# Mutating a minibinder against a TipAS domain

The target is a TipAS antibiotic-recognition domain-containing protein from an Oscillospiraceae bacterium.

Target sequence: MFNMDTDMVMDIYNSQAKKFDREKFFDKEYSKREEHLKKCIEDLRESITPEQKPTMDRLLGAIQMYDDYIMKKSFGNGMKYMYELGMILKNKY

Starting binder, 92 residues: SKEARFMAILTDLGKVVSKFPYSKQMVKTAYSLSGGAITEEQYKEMIKEVKDKYAKAFKERLEEHRATLLRDGISEDFIKDMLEQTLALIYS

Modelled complex:
């Protein structure tokens, strides 16, 4: 019986994130999406007042934390699913 | 070892499976935050597209590993069951 703990899942996730960081400079789709995001952020920065900038910074931070959490949670759940299913079927057949 | 190959194959398939709930959640979040700009009908179509994309991706990736799995002693029934259960999860 194989048991995939949270630390093992996070090690796999972190290795995947490092691979992505190395490869993203050659990924045209990533480059297009990143440029679009940067442009949208800059446009918003140019349209708001100095008094609104702290609120914008809090919003961007909250979005980043939310996305990071959902990405890690989804990755952990998917890997756990696959390892558990693989072990169940290995025992069944 | 064949045990190491098996675990590596599960890791590879797990990477595919893990992208499905993330992608689905991002569509759900966009719909929830859209203020009506995304209609319920558009939302359902976007979700269907995500399901179809990842069902196809998983099936193709599993097929790429089929010969290795069979050579390493994994049965046809194992492979069929893994595909069927994963597709059922995706389309649930």
């Amino acid at each position: 019986m194989f048991n995939m703990d949270t630390d093992m899942v996070m090690d796999i996730y972190n290795s995947q994130a490092k691979k992505f960081d190395r490869e993203k400079f050659f990924d045209k789709e990533y480059s297009k999406r990143e440029e679009h995001l940067k442009k949208c952020i800059e446009d918003l920065r140019e349209s708001i007042t100095p008094e609104q900038k702290p609120t914008m910074d809090r919003l961007l931070g909250a979005i980043q934390m939310y996305d990071d959490y959902i990405m890690k949670k989804s990755f952990g759940n998917g890997m756990k699913y696959m390892y558990e299913l693989g072990m169940i079927l290995k025992n069944k057949y | 070892s064949k045990e190491a190959r098996f675990m590596a194959i599960l890791t590879d398939l797990g990477k595919v499976v893990s992208k499905f709930p993330y992608s689905k959640q991002m569509v759900k979040t966009a719909y929830s935050l859209s203020g009506g700009a995304i209609t319920e009908e558009q939302y359902k179509e976007m979700i269907k597209e995500v399901k179809d994309k990842y069902a196809k991706a998983f099936k193709e990736r599993l097929e790429e590993h089929r010969a290795t799995l069979l050579r390493d002693g994994i049965s046809e029934d194992f492979i069929k069951d893994m595909l069927e259960q994963t597709l059922a999860l995706i389309y649930s």

The structures and the effects of each sequence change are computed predictions, not measurements.

1. The first candidate is F58Y+D81L. Binder F58 rests against target M82, while binder D81 touches target L89, forms a salt bridge with K92 and hydrogen-bonds to Y93. The predicted binding call is a large loss, and no reliable bound arrangement emerges. Leucine cannot make either of aspartate's polar bonds, which may explain it, though the added hydroxyl at 58 could also contribute.

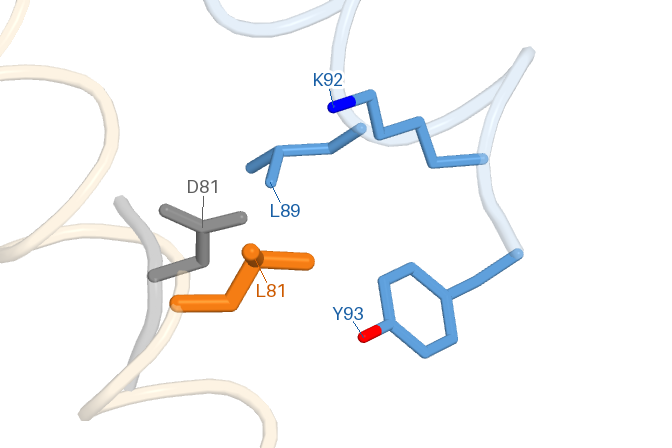
D81L beside target L89, K92 and Y93, with the old side chain gray, the new one orange and target residues blue. Only one of the repeated predictions is pictured each time, with dashes for its possible hydrogen bonds; the discussion ignores those that don't recur across predictions.

2. Next comes T29L+D77I. Binder T29 touches and hydrogen-bonds to target Y66, and binder D77 lies against target Y93. The computed verdict is strongly unfavorable. The binder finds no convincing placement, so there are no new contacts to inspect. Losing threonine's hydroxyl is one possible cause.

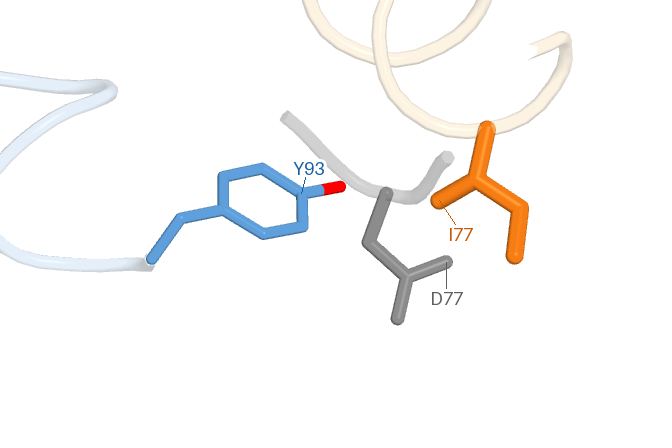
D77I beside target Y93.

3. In E3D+L89F, binder E3 starts with no consistent partner, and binder L89 meets target Y81. Grafting these onto the starting design improves its predicted grip, making this the incumbent. D3 forms a salt bridge with target K90, and F89 keeps the Y81 contact. Either the charge pair or the broader aromatic surface could be responsible.

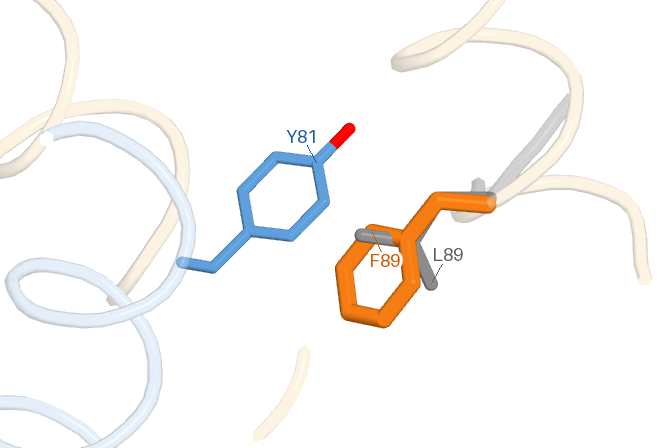
L89F beside target Y81.

4. L10K+L13M alters binder helix 1, where L10 sits against target M82, Y83 and G86, and L13 also touches that methionine. With both applied, expected binding drops sharply. No dependable complex appears. Burying a charged lysine in this largely nonpolar patch is probably costly, although L13M is not tested alone.

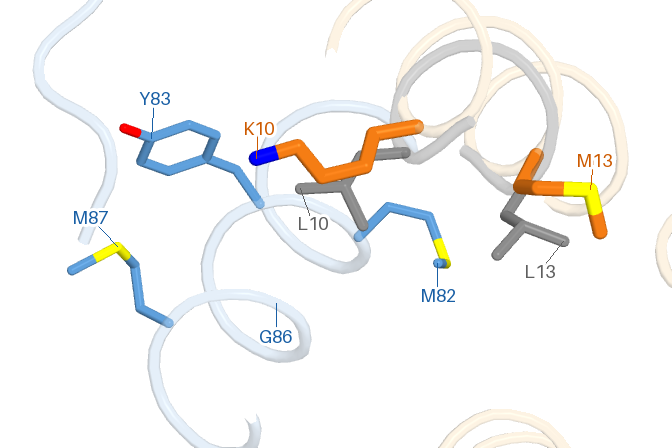
L10K+L13M with target M82, Y83, G86 and M87.

5. K15H+P21L+D77A changes three binder residues that touch target Q16, S74 and Y93, respectively. The predicted call is a gain, and all three join the incumbent. H15 now lies against target F75 and M79, L21 adds N77, and A77 retains Y93. Binder V17 picks up target G78, although the D3 salt bridge and a hydrogen bond from binder Q25 to target Y66 disappear. Better packing, or a steadier helix without proline, may outweigh those losses.

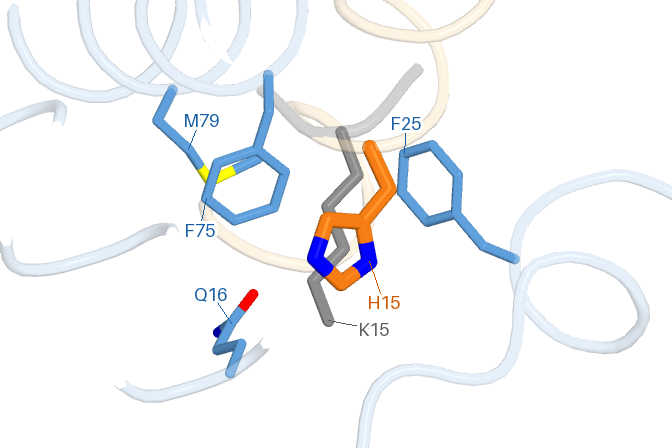
K15H with target Q16, F25, F75 and M79.

6. The next candidate is V17L+Y22V. Binder V17 touches target G78 and Y81. Binder Y22 nestles against target F26, I70 and M71 and hydrogen-bonds to D67, with a backbone-mediated bond to S74. The modelled verdict is heavily unfavorable. L17 adds target M82, but V22 reaches only M71 and S74, and binder T86 loses its hydrogen bonds to target Y81. Valine likely lacks the reach and polar tip that this site suits.

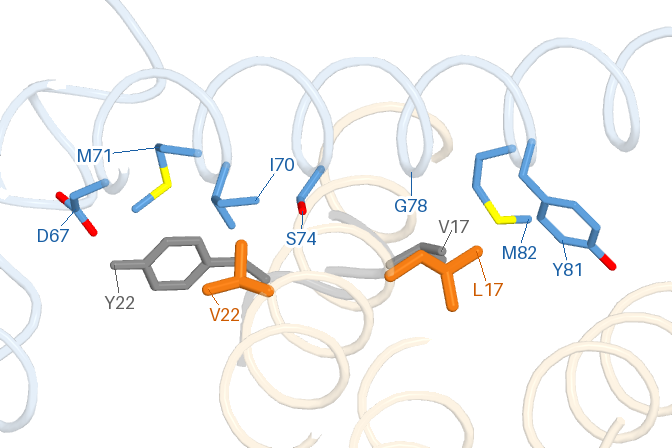
V17L+Y22V with target D67, I70, M71, S74, G78, Y81 and M82.

7. Q85R replaces a glutamine in binder helix 3 that leans on target L85. It leaves the incumbent's predicted grip about the same and is not kept. Arginine adds contact with target L89 but brings positive charge near K92, so packing and repulsion may cancel.

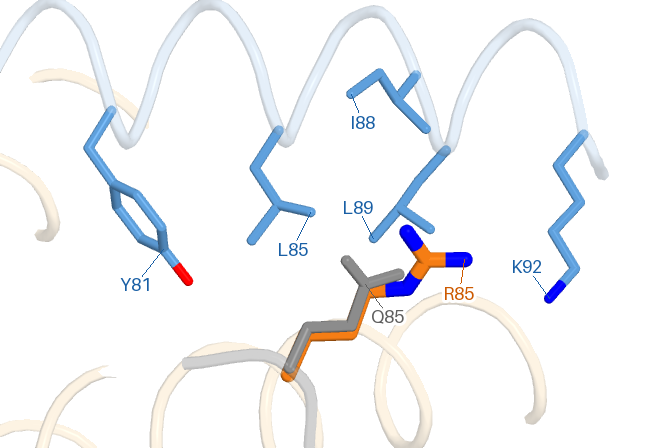
Q85R with target Y81, L85, I88, L89 and K92.

8. In G14F+H15N+K19E, binder G14 only grazes target G78, M79 and M82, and H15 touches target F75 and M79. Binder K19 lies along target F25 and hydrogen-bonds to its backbone. With these mutations, computed binding goes far down. F14 presses against target F75, G78, M79 and M82, N15 bonds to Q16, and E19 has no lasting partner. Binder F6 and M7 also lose contacts, suggesting that the new ring may wedge the helix away.

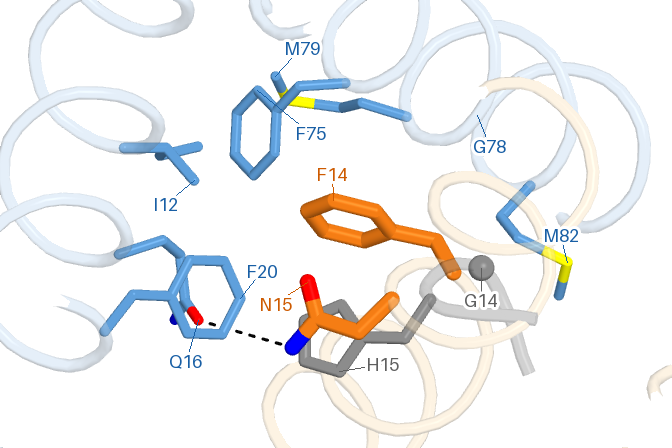
G14F+H15N with target Q16, F20, F75, G78, M79 and M82.

9. L10T+L13A+F89P replaces the two binder leucines around target M82 and the phenylalanine against target Y81. The predicted call is a large loss. T10 keeps only M82, A13 loses steady contact, and P89 still meets Y81. Binder F6, M7 and T11 shed interactions too, including T11's hydrogen bond to target Y83. The smaller side chains probably leave the interface underfilled, and proline may disturb helix 3.

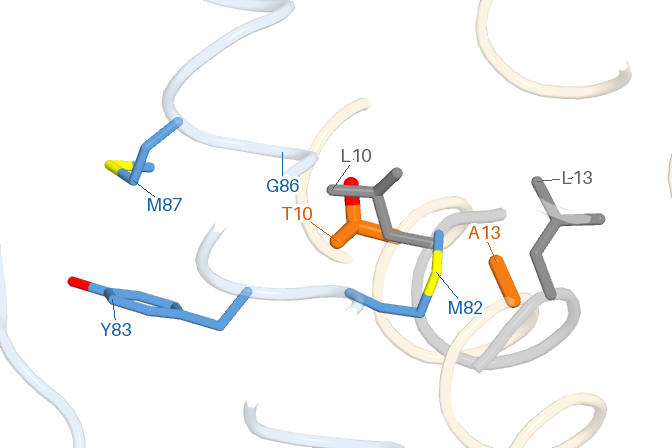
L10T+L13A with target M82, Y83, G86 and M87.

10. K19M+F78W changes the binder lysine bonded to target F25 and the phenylalanine against target L89, K90 and Y93. The modelled verdict is neutral, so the incumbent stays. M19 touches F25 without the hydrogen bond, while W78 gives up Y93 and bonds to target G86's backbone. Binder D3 regains its salt bridge, but F6 loses target G86 and M87. The exchanges appear to balance.

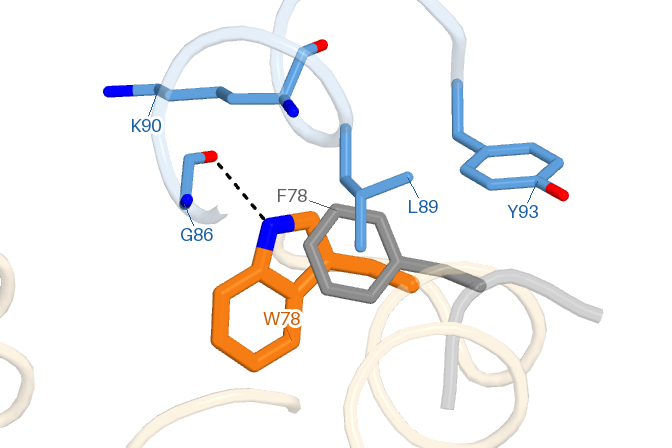
F78W with target G86, L89, K90 and Y93.

11. Y22M+T29I targets two hydroxyl-bearing binder residues: Y22, bonded to target D67 and S74, and T29, bonded to target Y66. Grafting these onto the incumbent loosens its predicted grip. M22 touches target F26, M71 and S74, and I29 still meets Y66, but the hydrogen bonds at both positions vanish. Nonpolar contact alone seems a poor substitute here.

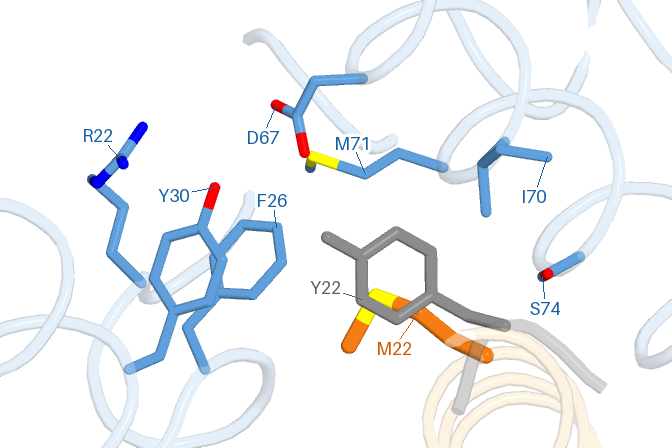
Y22M with target R22, F26, D67, I70, M71 and S74.

12. In L13R+V17W+A77I, the outgoing binder residues touch target M82 (L13), G78 and Y81 (V17), and Y93 (A77). With all three applied, expected binding falls steeply. R13 and I77 keep those partners, while W17 trades G78 for M82. Binder F6 loses target G86 and M87, and H15 loses target F75. Extra bulk, or charge beside the methionine, may push helix 1 out of position.

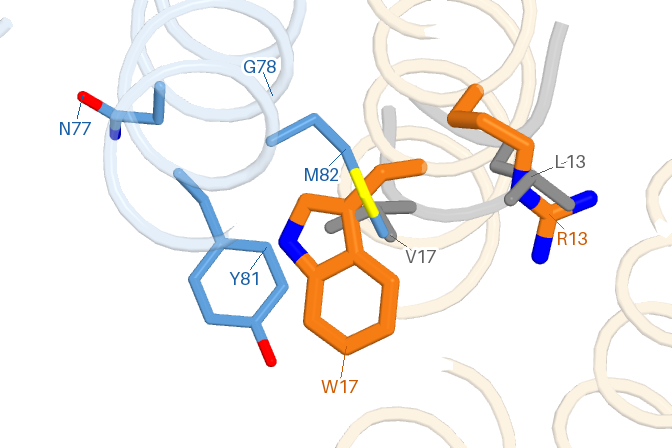
L13R+V17W with target N77, G78, Y81 and M82.

13. M82L changes the binder's own M82, in helix 3, which touches target M82 and L89. The computed call is a gain, giving a new incumbent. Leucine keeps both partners and adds target L85. Elsewhere, binder Y22 gains a hydrogen bond to target R22, while F6 loses target G86 and T86 loses a bond to target Y81. This mutation earns the credit alone, plausibly because a branched, less flexible side chain fits the nonpolar patch better.

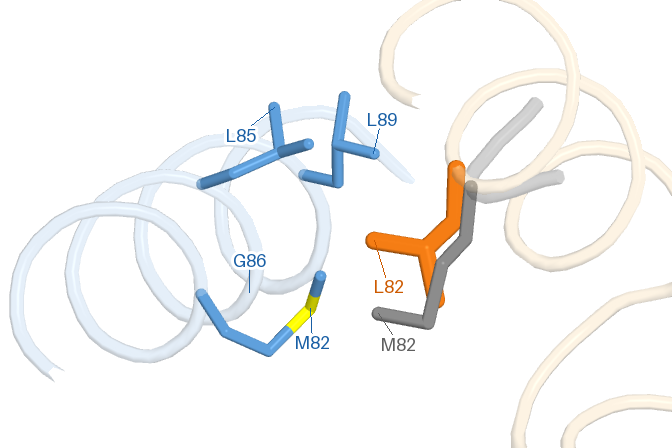
M82L with target M82, L85, G86 and L89.

14. L13E+L21F+Y22H replaces binder L13 on target M82, L21 on target S74 and N77, and Y22, whose hydrogen-bond partners now include target R22. The predicted verdict is unfavorable. E13 still touches M82 and F21 adds G78. H22 retains its bonds to D67 and S74 but loses R22 and F26, while binder H15 and K19 let go of target F25. Histidine's shorter reach and glutamate's charge beside methionine are both plausible costs.

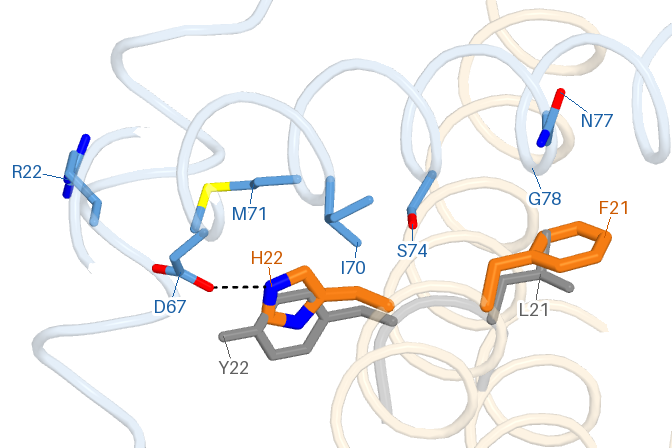
L21F+Y22H with target R22, D67, I70, M71, S74, N77 and G78.

15. H15V replaces a binder histidine that now touches target F25, F75 and M79. The predicted grip is essentially unchanged, and the incumbent stays. Valine reaches the same partners, suggesting that this position needs packing more than histidine's particular chemistry.

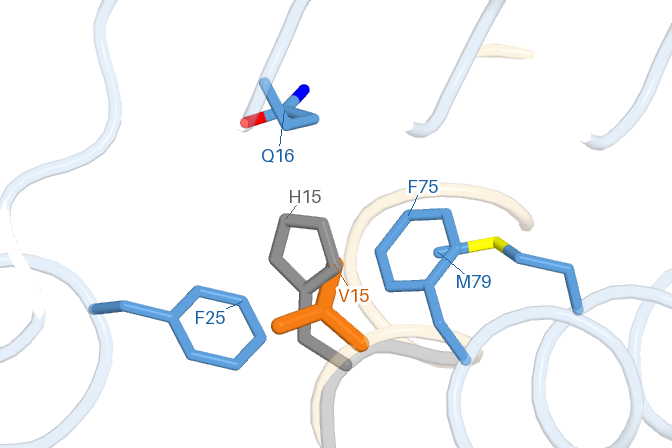
H15V with target Q16, F25, F75 and M79.

16. In F6M+K19M, binder F6 touches target K90, while K19 lies against target F25 and F26 and bonds to F25's backbone. With this pair applied, modelled binding goes down. M6 has no stable contact and M19 shifts to target F20. Binder Y22 loses target R22, and L82 loses target M82. K19M appeared in a neutral candidate earlier, so F6M is suspect, but neither is tested alone.

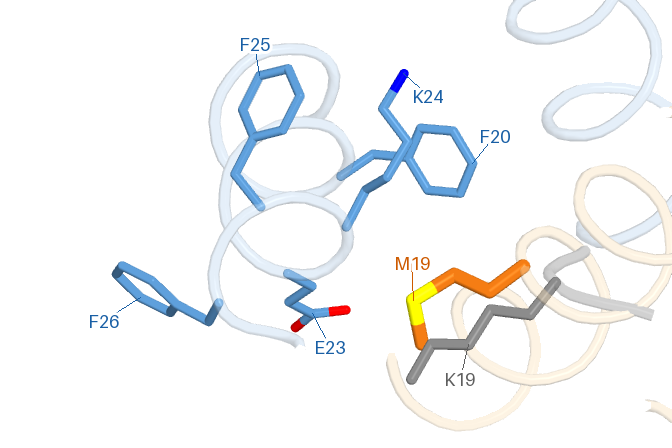
K19M with target F20, E23, K24, F25 and F26.

The best design is candidate 13, carrying E3D+K15H+P21L+D77A+M82L+L89F. Its interface is confidently modelled, and its predicted binding is far better than the start's.

Final binder: SKDARFMAILTDLGHVVSKFLYSKQMVKTAYSLSGGAITEEQYKEMIKEVKDKYAKAFKERLEEHRATLLRDGISEAFIKDLLEQTLAFIYS

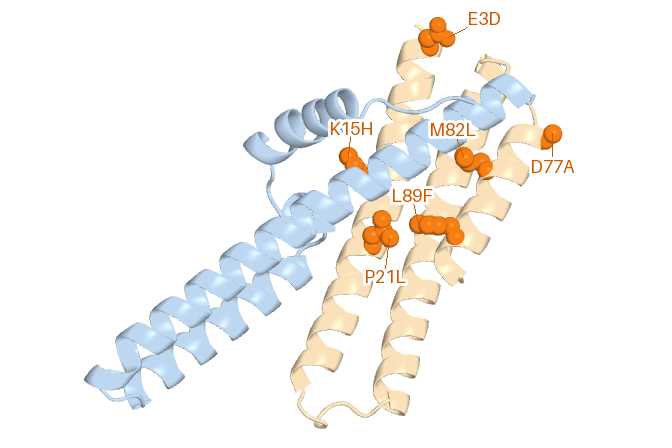
The final complex, with the target pale blue, the binder pale orange and side chains that differ from the start as orange spheres.

The predictions favor a binder whose helices 1 and 3 cover the target's nonpolar surface from F75 to L89 with well-fitted side chains. That means leucines at binder positions 10, 13 and 82 around target M82, with position 82 the clearest evidence. Binder V17 and F89 cover target Y81, L21 meets target S74 and N77, and either histidine or valine at 15 suits target F75 and M79.

The favored design also keeps polar partners around that surface: binder Y22 for target R22 and D67, T29 for Y66, D81 for K92 and Y93, and D3 for K90. Aromatic side chains remain at binder positions 6 and 78, near target K90.

The predictions discourage charged or small residues at binder positions 10 and 13, extra bulk at 14 and 17, isoleucine at 77, and replacing Y22, T29 or D81. Each of those warnings comes from combined mutations, so the blame on any one position remains an inference.